The target is the translation elongation factor IF5A C-terminal domain-containing protein from Hortaea werneckii.

Target sequence: MLGPVFKQYRVLDLRDDGRVVAMTETGDVKQGLPVLDQSNLLNRLADSFADGRGSVRVLVINDEGRELAVDYKVVHGSRL

Starting nanobody, numbered sequentially along the chain: EVQLVESGGGLVQAGGSLRLSCVASGITISNLVLAWYRQPPGNERDWVATIFNERTYYADSVKGRFTVSRDNAKNTLYLQMNSLEPEDTATYYCWDFRNDIWGQGTLVTVSS

Here is the predicted structure of the unmutated complex.
Amino acid sequence: MLGPVFKQYRVLDLRDDGRVVAMTETGDVKQGLPVLDQSNLLNRLADSFADGRGSVRVLVINDEGRELAVDYKVVHGSRL
Amino acid sequence: EVQLVESGGGLVQAGGSLRLSCVASGITISNLVLAWYRQPPGNERDWVATIFNERTYYADSVKGRFTVSRDNAKNTLYLQMNSLEPEDTATYYCWDFRNDIWGQGTLVTVSS
């Protein structure tokens, strides 16, 4: 946990408009998370998700109710 | 290889100050979400502070006493700890979200 402002969500899908469909730890589905336009993040995330060798989790900042994916990681060896 | 190495821990009297360092190698820290955690003896790791770009965040128990910062030129994350209390006694760890790596930890002991 990185504090109350950051959450990790499991990526379920990437939409054609560049938004992320992701599931929270409680099972709720976020239908269209925007991705920070920095460091080629969206393309790196898309490549990692398409590779399919692990669970992709996005790090989401919640700035006054506005959620933004700011990084991601790939988790191997577990079903998430 | 990505590594994080903490240093600066030690024995300090209550009311004192310490500055912890976390030196990164194999990765550039400037765009990362980085955090400090601590593990008191016999307890679970607790979140202490997070830094992302110019934004910093603190656990309520340390707010106003601890300051997280970084020096991108030295590839180093810092934790300035002021007004230390005995309950701050713990092993302090730095952590990098993207690579999911921890340092080895540095022990801070605060005597009353």

All structures and binding calls here are computed predictions, with no affinity measurements behind them.

The first design is F52->I + F97->M. In CDR2, F52 rests on target L36 and V70; in CDR3, F97 lies against target L2, Q8, L59 and D71 to K73. With these mutations, the complex is predicted to form far less readily than with the starting nanobody. No reliable pose emerges. Both replacements are hydrophobic, so the missing ingredient may be the flat face of one or both rings.

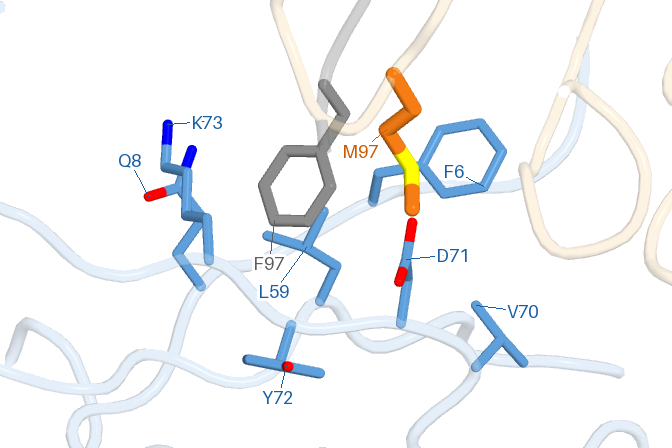
F97->M near target Q8, L59 and K73, with the old side chain gray, the new one orange and target residues blue. These views use one predicted model apiece and draw its polar contacts as dashes; the text follows the consensus of the predictions, so the two can differ.

F97->Y + D100->K changes that same CDR3 ring and the nearby D100, which forms a salt bridge with target K73. Evaluated for predicted binding, the pair is strongly unfavorable. The model cannot place the nanobody with confidence. A lysine would face a like charge at target K73, and the tyrosine hydroxyl may be hard to bury; either could be responsible.

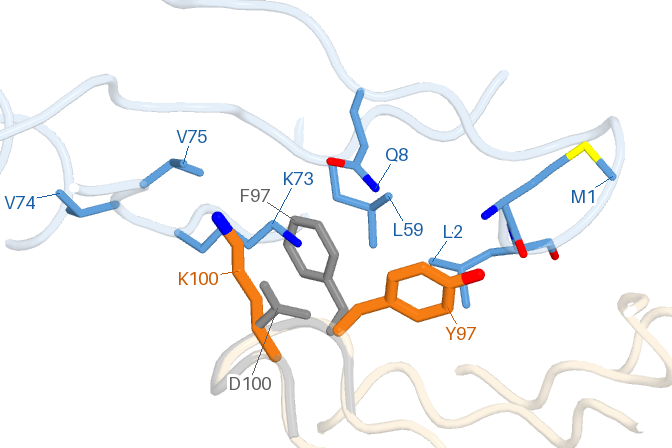
F97->Y + D100->K, overlaid on the earlier pose, beside target L2, Q8, L59 and K73.

Next is V33->A + Y57->W. V33 in CDR1 touches target L2, F6 and L59, and Y57 in CDR2 covers target V5 and F6. Modeling suggests that this design binds far more loosely than the starting one. Its placement is uncertain. Alanine may leave a gap over the hydrophobic patch, while tryptophan may be too bulky at 57.

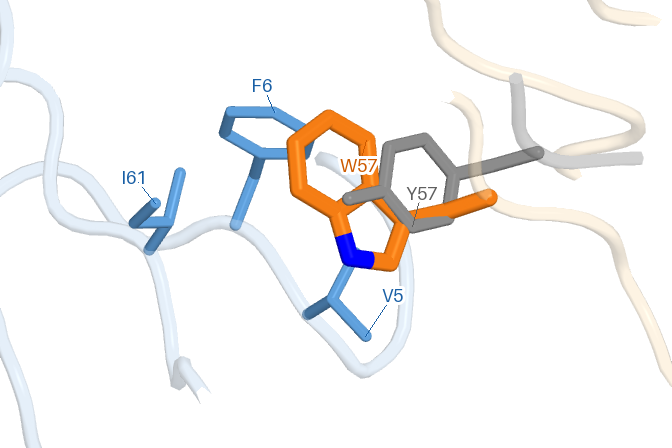
Y57->W beside target V5, F6 and I61.

F52->W + Y57->H + D100->E alters the rings on target L36/V70 and V5/F6, along with the partner of target K73. The complex is again expected to form far less readily. There is no dependable pose to inspect. Histidine offers a smaller, more polar surface to a greasy site, but its effect cannot be separated from the others.

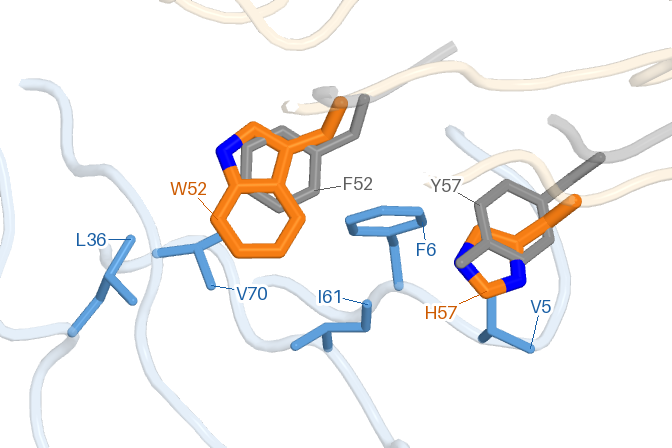
F52->W + Y57->H among target V5, F6, L36, I61 and V70.

V33->Y + F97->W enlarges two side chains that both touch target L2 and L59. The computed call on binding is strongly favorable, and this design becomes the current lead. Y33 keeps the valine's contacts and hydrogen bonds to the backbone of target G3. W97 extends to target R57 and V58, hydrogen bonds to target Q8, and uses its backbone to bond with target K73. Binder F52 picks up target F6 and L59, while binder N31 loses its hydrogen bond to target Q38 and framework W47 loses its hold on target L2. Broader packing anchored by hydrogen bonds probably outweighs those losses, though the credit belongs to the pair.

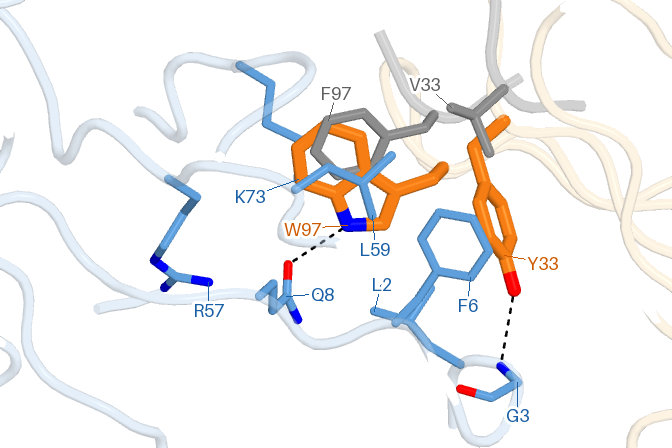
V33->Y + F97->W with target L2, G3, F6, Q8, R57, L59 and K73.

Y33->M + R98->Q replaces the new tyrosine on target L2, G3, F6 and L59, and the CDR3 arginine that pairs with target D71. Modeling indicates much looser binding than for the current lead. No convincing complex results. Methionine cannot supply the hydroxyl's hydrogen bond, and neutral glutamine cannot form a salt bridge, so both losses may contribute.

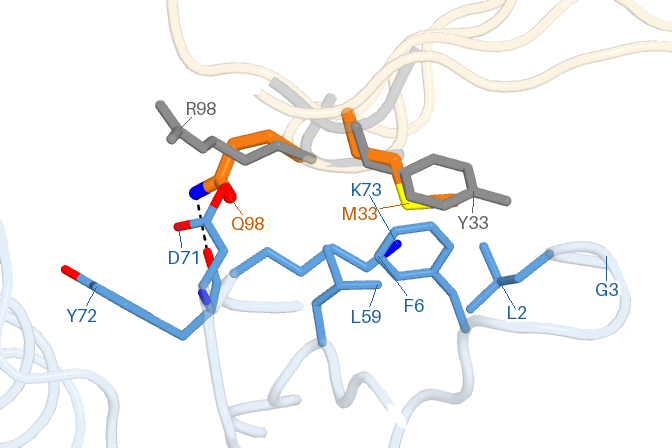
Y33->M + R98->Q near target L2, F6, L59 and D71.

W97->I + R98->N changes the indole spanning target L2, Q8, R57 to L59 and D71 to K73, plus the neighboring bridge to target D71. The complex is predicted to assemble far less readily. The pose is unresolved. A short, branched isoleucine is unlikely to cover the same surface, and asparagine removes the charge.

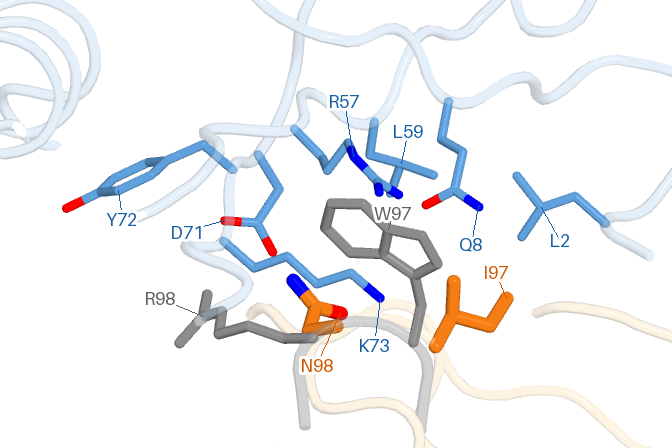
W97->I + R98->N, overlaid on the earlier pose, near target Q8, L59, D71 and K73.

In F52->W + Y57->F, the outgoing F52 touches target F6, L59 and V70, and Y57 touches target V5 and F6. The predicted effect on binding is favorable, making this the current lead. W52 retains target F6 and V70 and trades L59 for I61, which binder R55 no longer touches. F57 keeps the tyrosine's contacts, suggesting that the hydroxyl is dispensable. The larger indole may fill this hydrophobic surface better. Its earlier poor showing may therefore reflect the accompanying mutations or the different background.

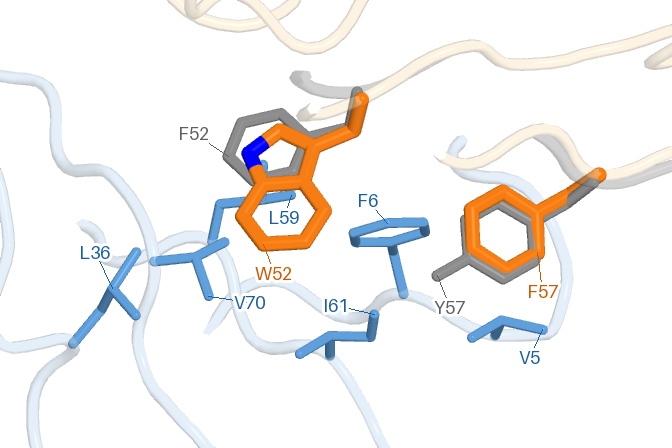
F52->W + Y57->F among target V5, F6, L59, I61 and V70.

W52->K + W97->Y replaces the indoles on target F6, I61 and V70 and around target Q8 and L59. Modeling points to much weaker binding than for the current lead. The nanobody finds no well-defined position. Lysine brings charge to a nonpolar site, and tyrosine, though aromatic, may not reproduce the reach or hydrogen-bond geometry of W97.

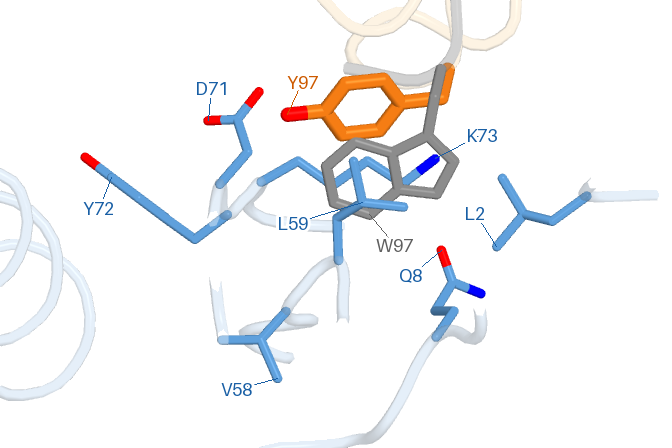
W97->Y, overlaid on the earlier pose, with target L2, Q8, L59 and K73.

Y33->R + T50->S + F57->G changes three residues around target F6: Y33 packs against it, T50 in CDR2 grazes it, and F57 covers it along with target V5. The complex is expected to form far less readily. No trustworthy pose appears. Glycine removes a whole ring and arginine puts charge on a hydrophobic patch, both plausible penalties.

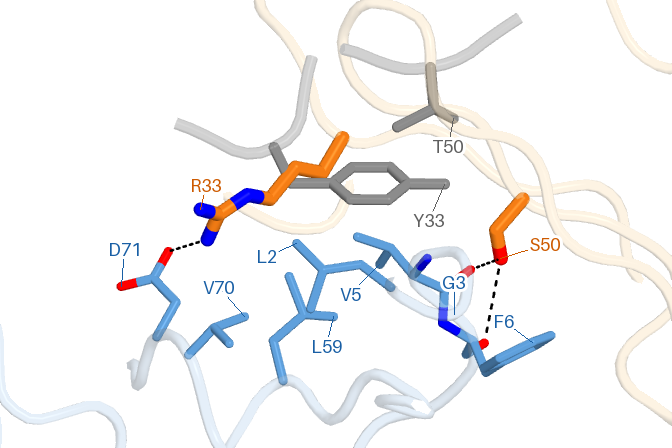
Y33->R + T50->S near target L2, G3, F6 and L59.

Y33->E + T50->S again replaces the tyrosine on target L2, G3, F6 and L59 and the threonine beside target F6. The computed verdict on binding is strongly unfavorable. E33 still touches target L2 and L59, but loses F6 and the G3 hydrogen bond, and sits close to the like-charged target D71. Binder W97 also loses target R57. S50 hydrogen bonds to the backbone of target L2, and both it and binder W47 gain packing there, but this apparently cannot offset the repulsion and the lost ring.

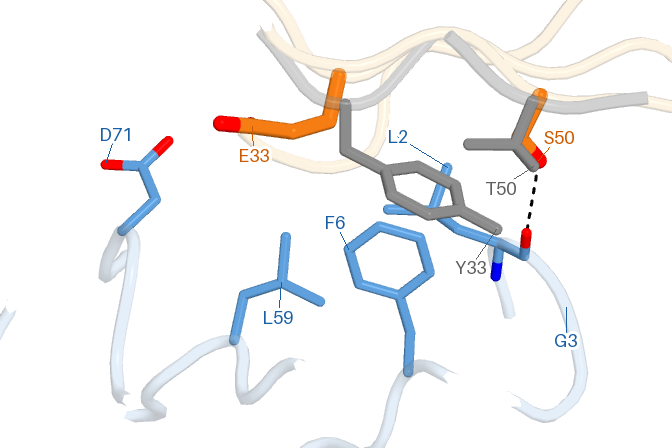
Y33->E + T50->S with target L2, F6, L59 and D71.

R55->S + D100->N neutralizes two charges. R55 in CDR2 forms a salt bridge with target D63, whereas D100 by now only brushes target K73. The modeled complex suggests looser binding than for the current lead. S55 makes no lasting contact, and N100 stays as marginal as the aspartate, so the lost bridge is the likelier cause.

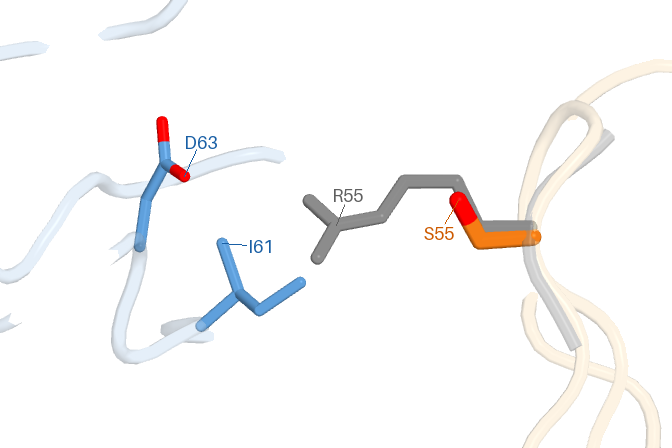
R55->S beside target I61 and D63.

Y33->T + F57->Y shrinks the residue on target L2, G3, F6 and L59 and restores the hydroxyl on the ring over target V5 and F6. The complex is predicted to form less readily. T33 reaches only target L2 and L59, and binder W97 loses target R57, while Y57 keeps the same partners. Binder W47 and T50 gain hydrogen bonds to the backbone of target L2, but these seem a poor substitute for the ring at 33.

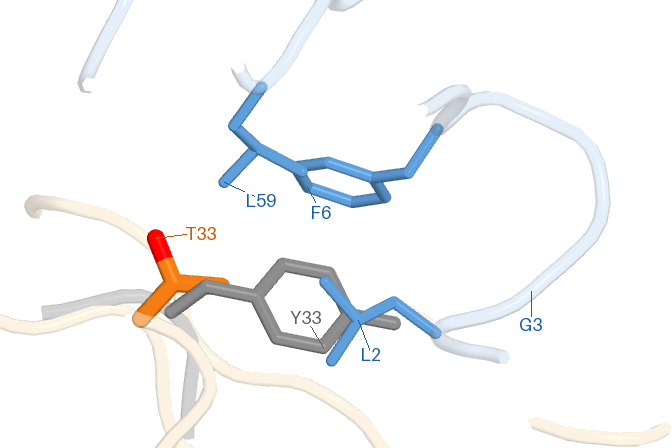
Y33->T near target L2, G3, F6 and L59.

In T50->N + N53->A + W95->Y, the CDR2 residues T50 and N53 only skim target F6 and Q38 respectively, and W95 in CDR3 leans on target L2. The predicted effect on binding is favorable, and all three mutations pass into the current lead. N50 packs against target F6, A53 has no persistent partner, and Y95 lightly touches target L2 and K73. The hydrogen bond from binder Y33 moves from the backbone of target G3 to that of L2. Binder W47 gains target M1 and L2, while binder Y37 loses its packing on M1. A smaller ring at 95 may let the target's N-terminus settle differently, but the contacts do not single out a cause.

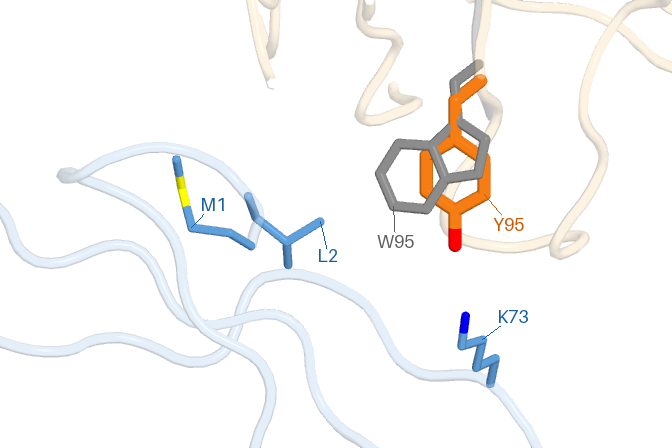
W95->Y beside target M1, L2 and K73.

F57->I + W97->M swaps the ring on target V5 and F6 and the indole around target Q8 and L59 for aliphatic side chains. Modeling suggests far looser binding than for the current lead. The binding mode is undefined. As in the first design, hydrophobicity without the ring shapes appears insufficient.

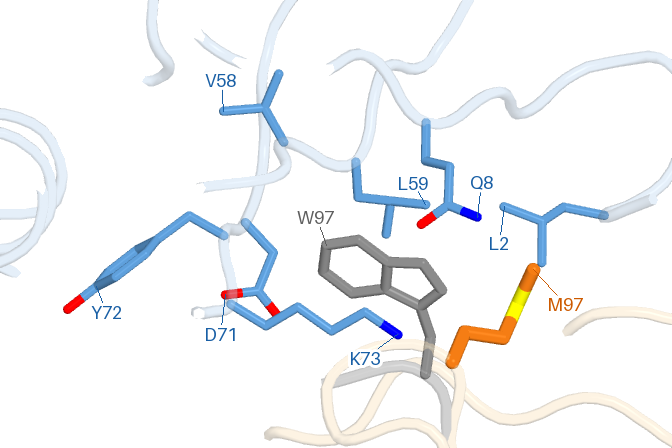
W97->M, overlaid on the earlier pose, near target L2, Q8, L59 and K73.

W97->T + D100->Y changes the broadly packed indole and the aspartate at the edge of target K73. The complex is expected to form much less readily. No credible pose is obtained. Threonine probably leaves most of the tryptophan's site empty, and an added ring at 100 does not rescue the design.

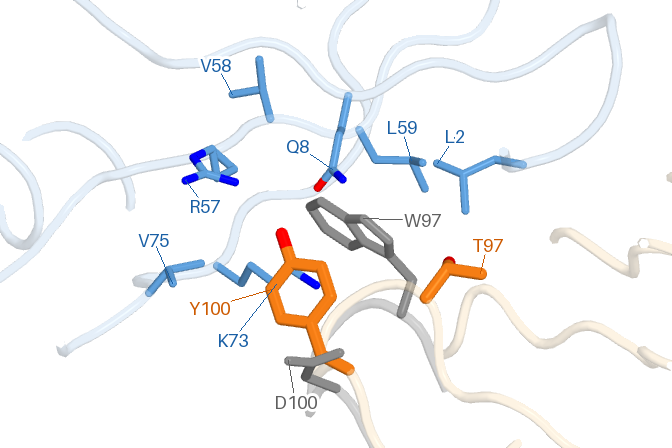
W97->T + D100->Y, overlaid on the earlier pose, with target Q8, L59, K73 and V75.

Y33->F + F57->S + D100->N removes the hydroxyl bonded to the backbone of target L2, the ring on target V5 and F6, and the charge near target K73. The computed call on binding is strongly unfavorable. F33 keeps its packing on target L2, F6 and L59 but has no hydrogen bond. S57 loses target F6 and hardly reaches V5, N100 remains peripheral, and binder R55 regains target I61. The missing ring at 57 and hydroxyl at 33 are the likeliest costs.

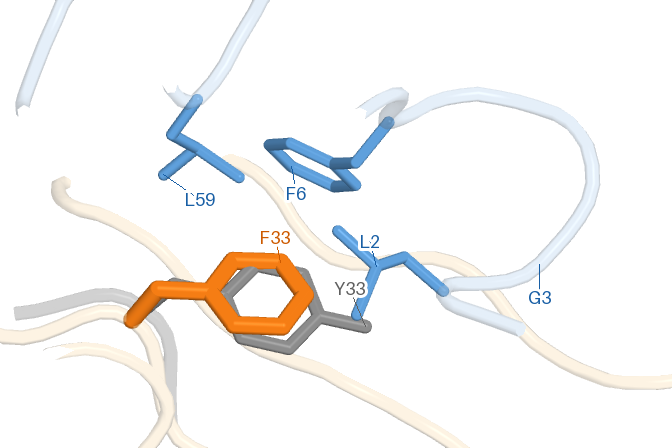
Y33->F with target L2, G3, F6 and L59.

The best design overall carries V33->Y + T50->N + F52->W + N53->A + Y57->F + W95->Y + F97->W. It has a confidently modeled interface and is predicted to bind far better than the starting nanobody.

Final sequence: EVQLVESGGGLVQAGGSLRLSCVASGITISNLYLAWYRQPPGNERDWVANIWAERTFYADSVKGRFTVSRDNAKNTLYLQMNSLEPEDTATYYCYDWRNDIWGQGTLVTVSS

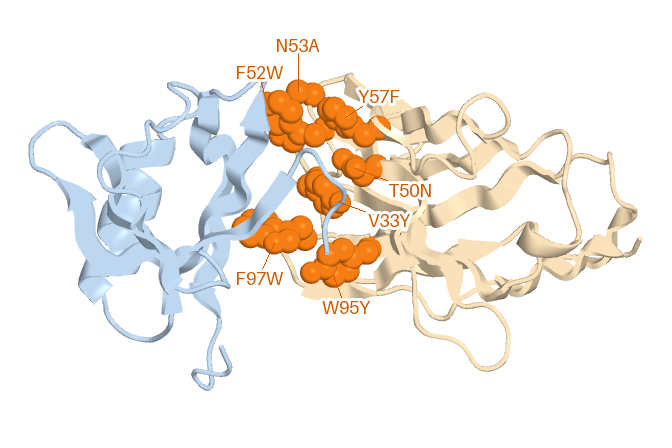
The whole final complex, with the target pale blue, the binder pale orange and side chains that differ from the start as orange spheres.

For this target, the predictions favor aromatic coverage of the hydrophobic surface formed by L2, V5, F6, L59, I61 and V70. On the binder, that means tryptophan at 97 for broad packing and a hydrogen bond to target Q8, tyrosine at 33 to pack and bond to the target's N-terminal backbone, tryptophan at 52, and phenylalanine or tyrosine at 57. Binder Y37 and W47 hold the target's N-terminus, N50 adds packing on target F6, and R55 and R98 supply positive charges opposite target D63 and D71. Binder positions 53 and 100 make little contact in the final model.

The predictions disfavor charge at 33 or 52, small or aliphatic replacements for the rings at 33, 52, 57 and 97, tyrosine at 97, and loss of either arginine. Since every design changes several residues, these preferences are inferred from combinations.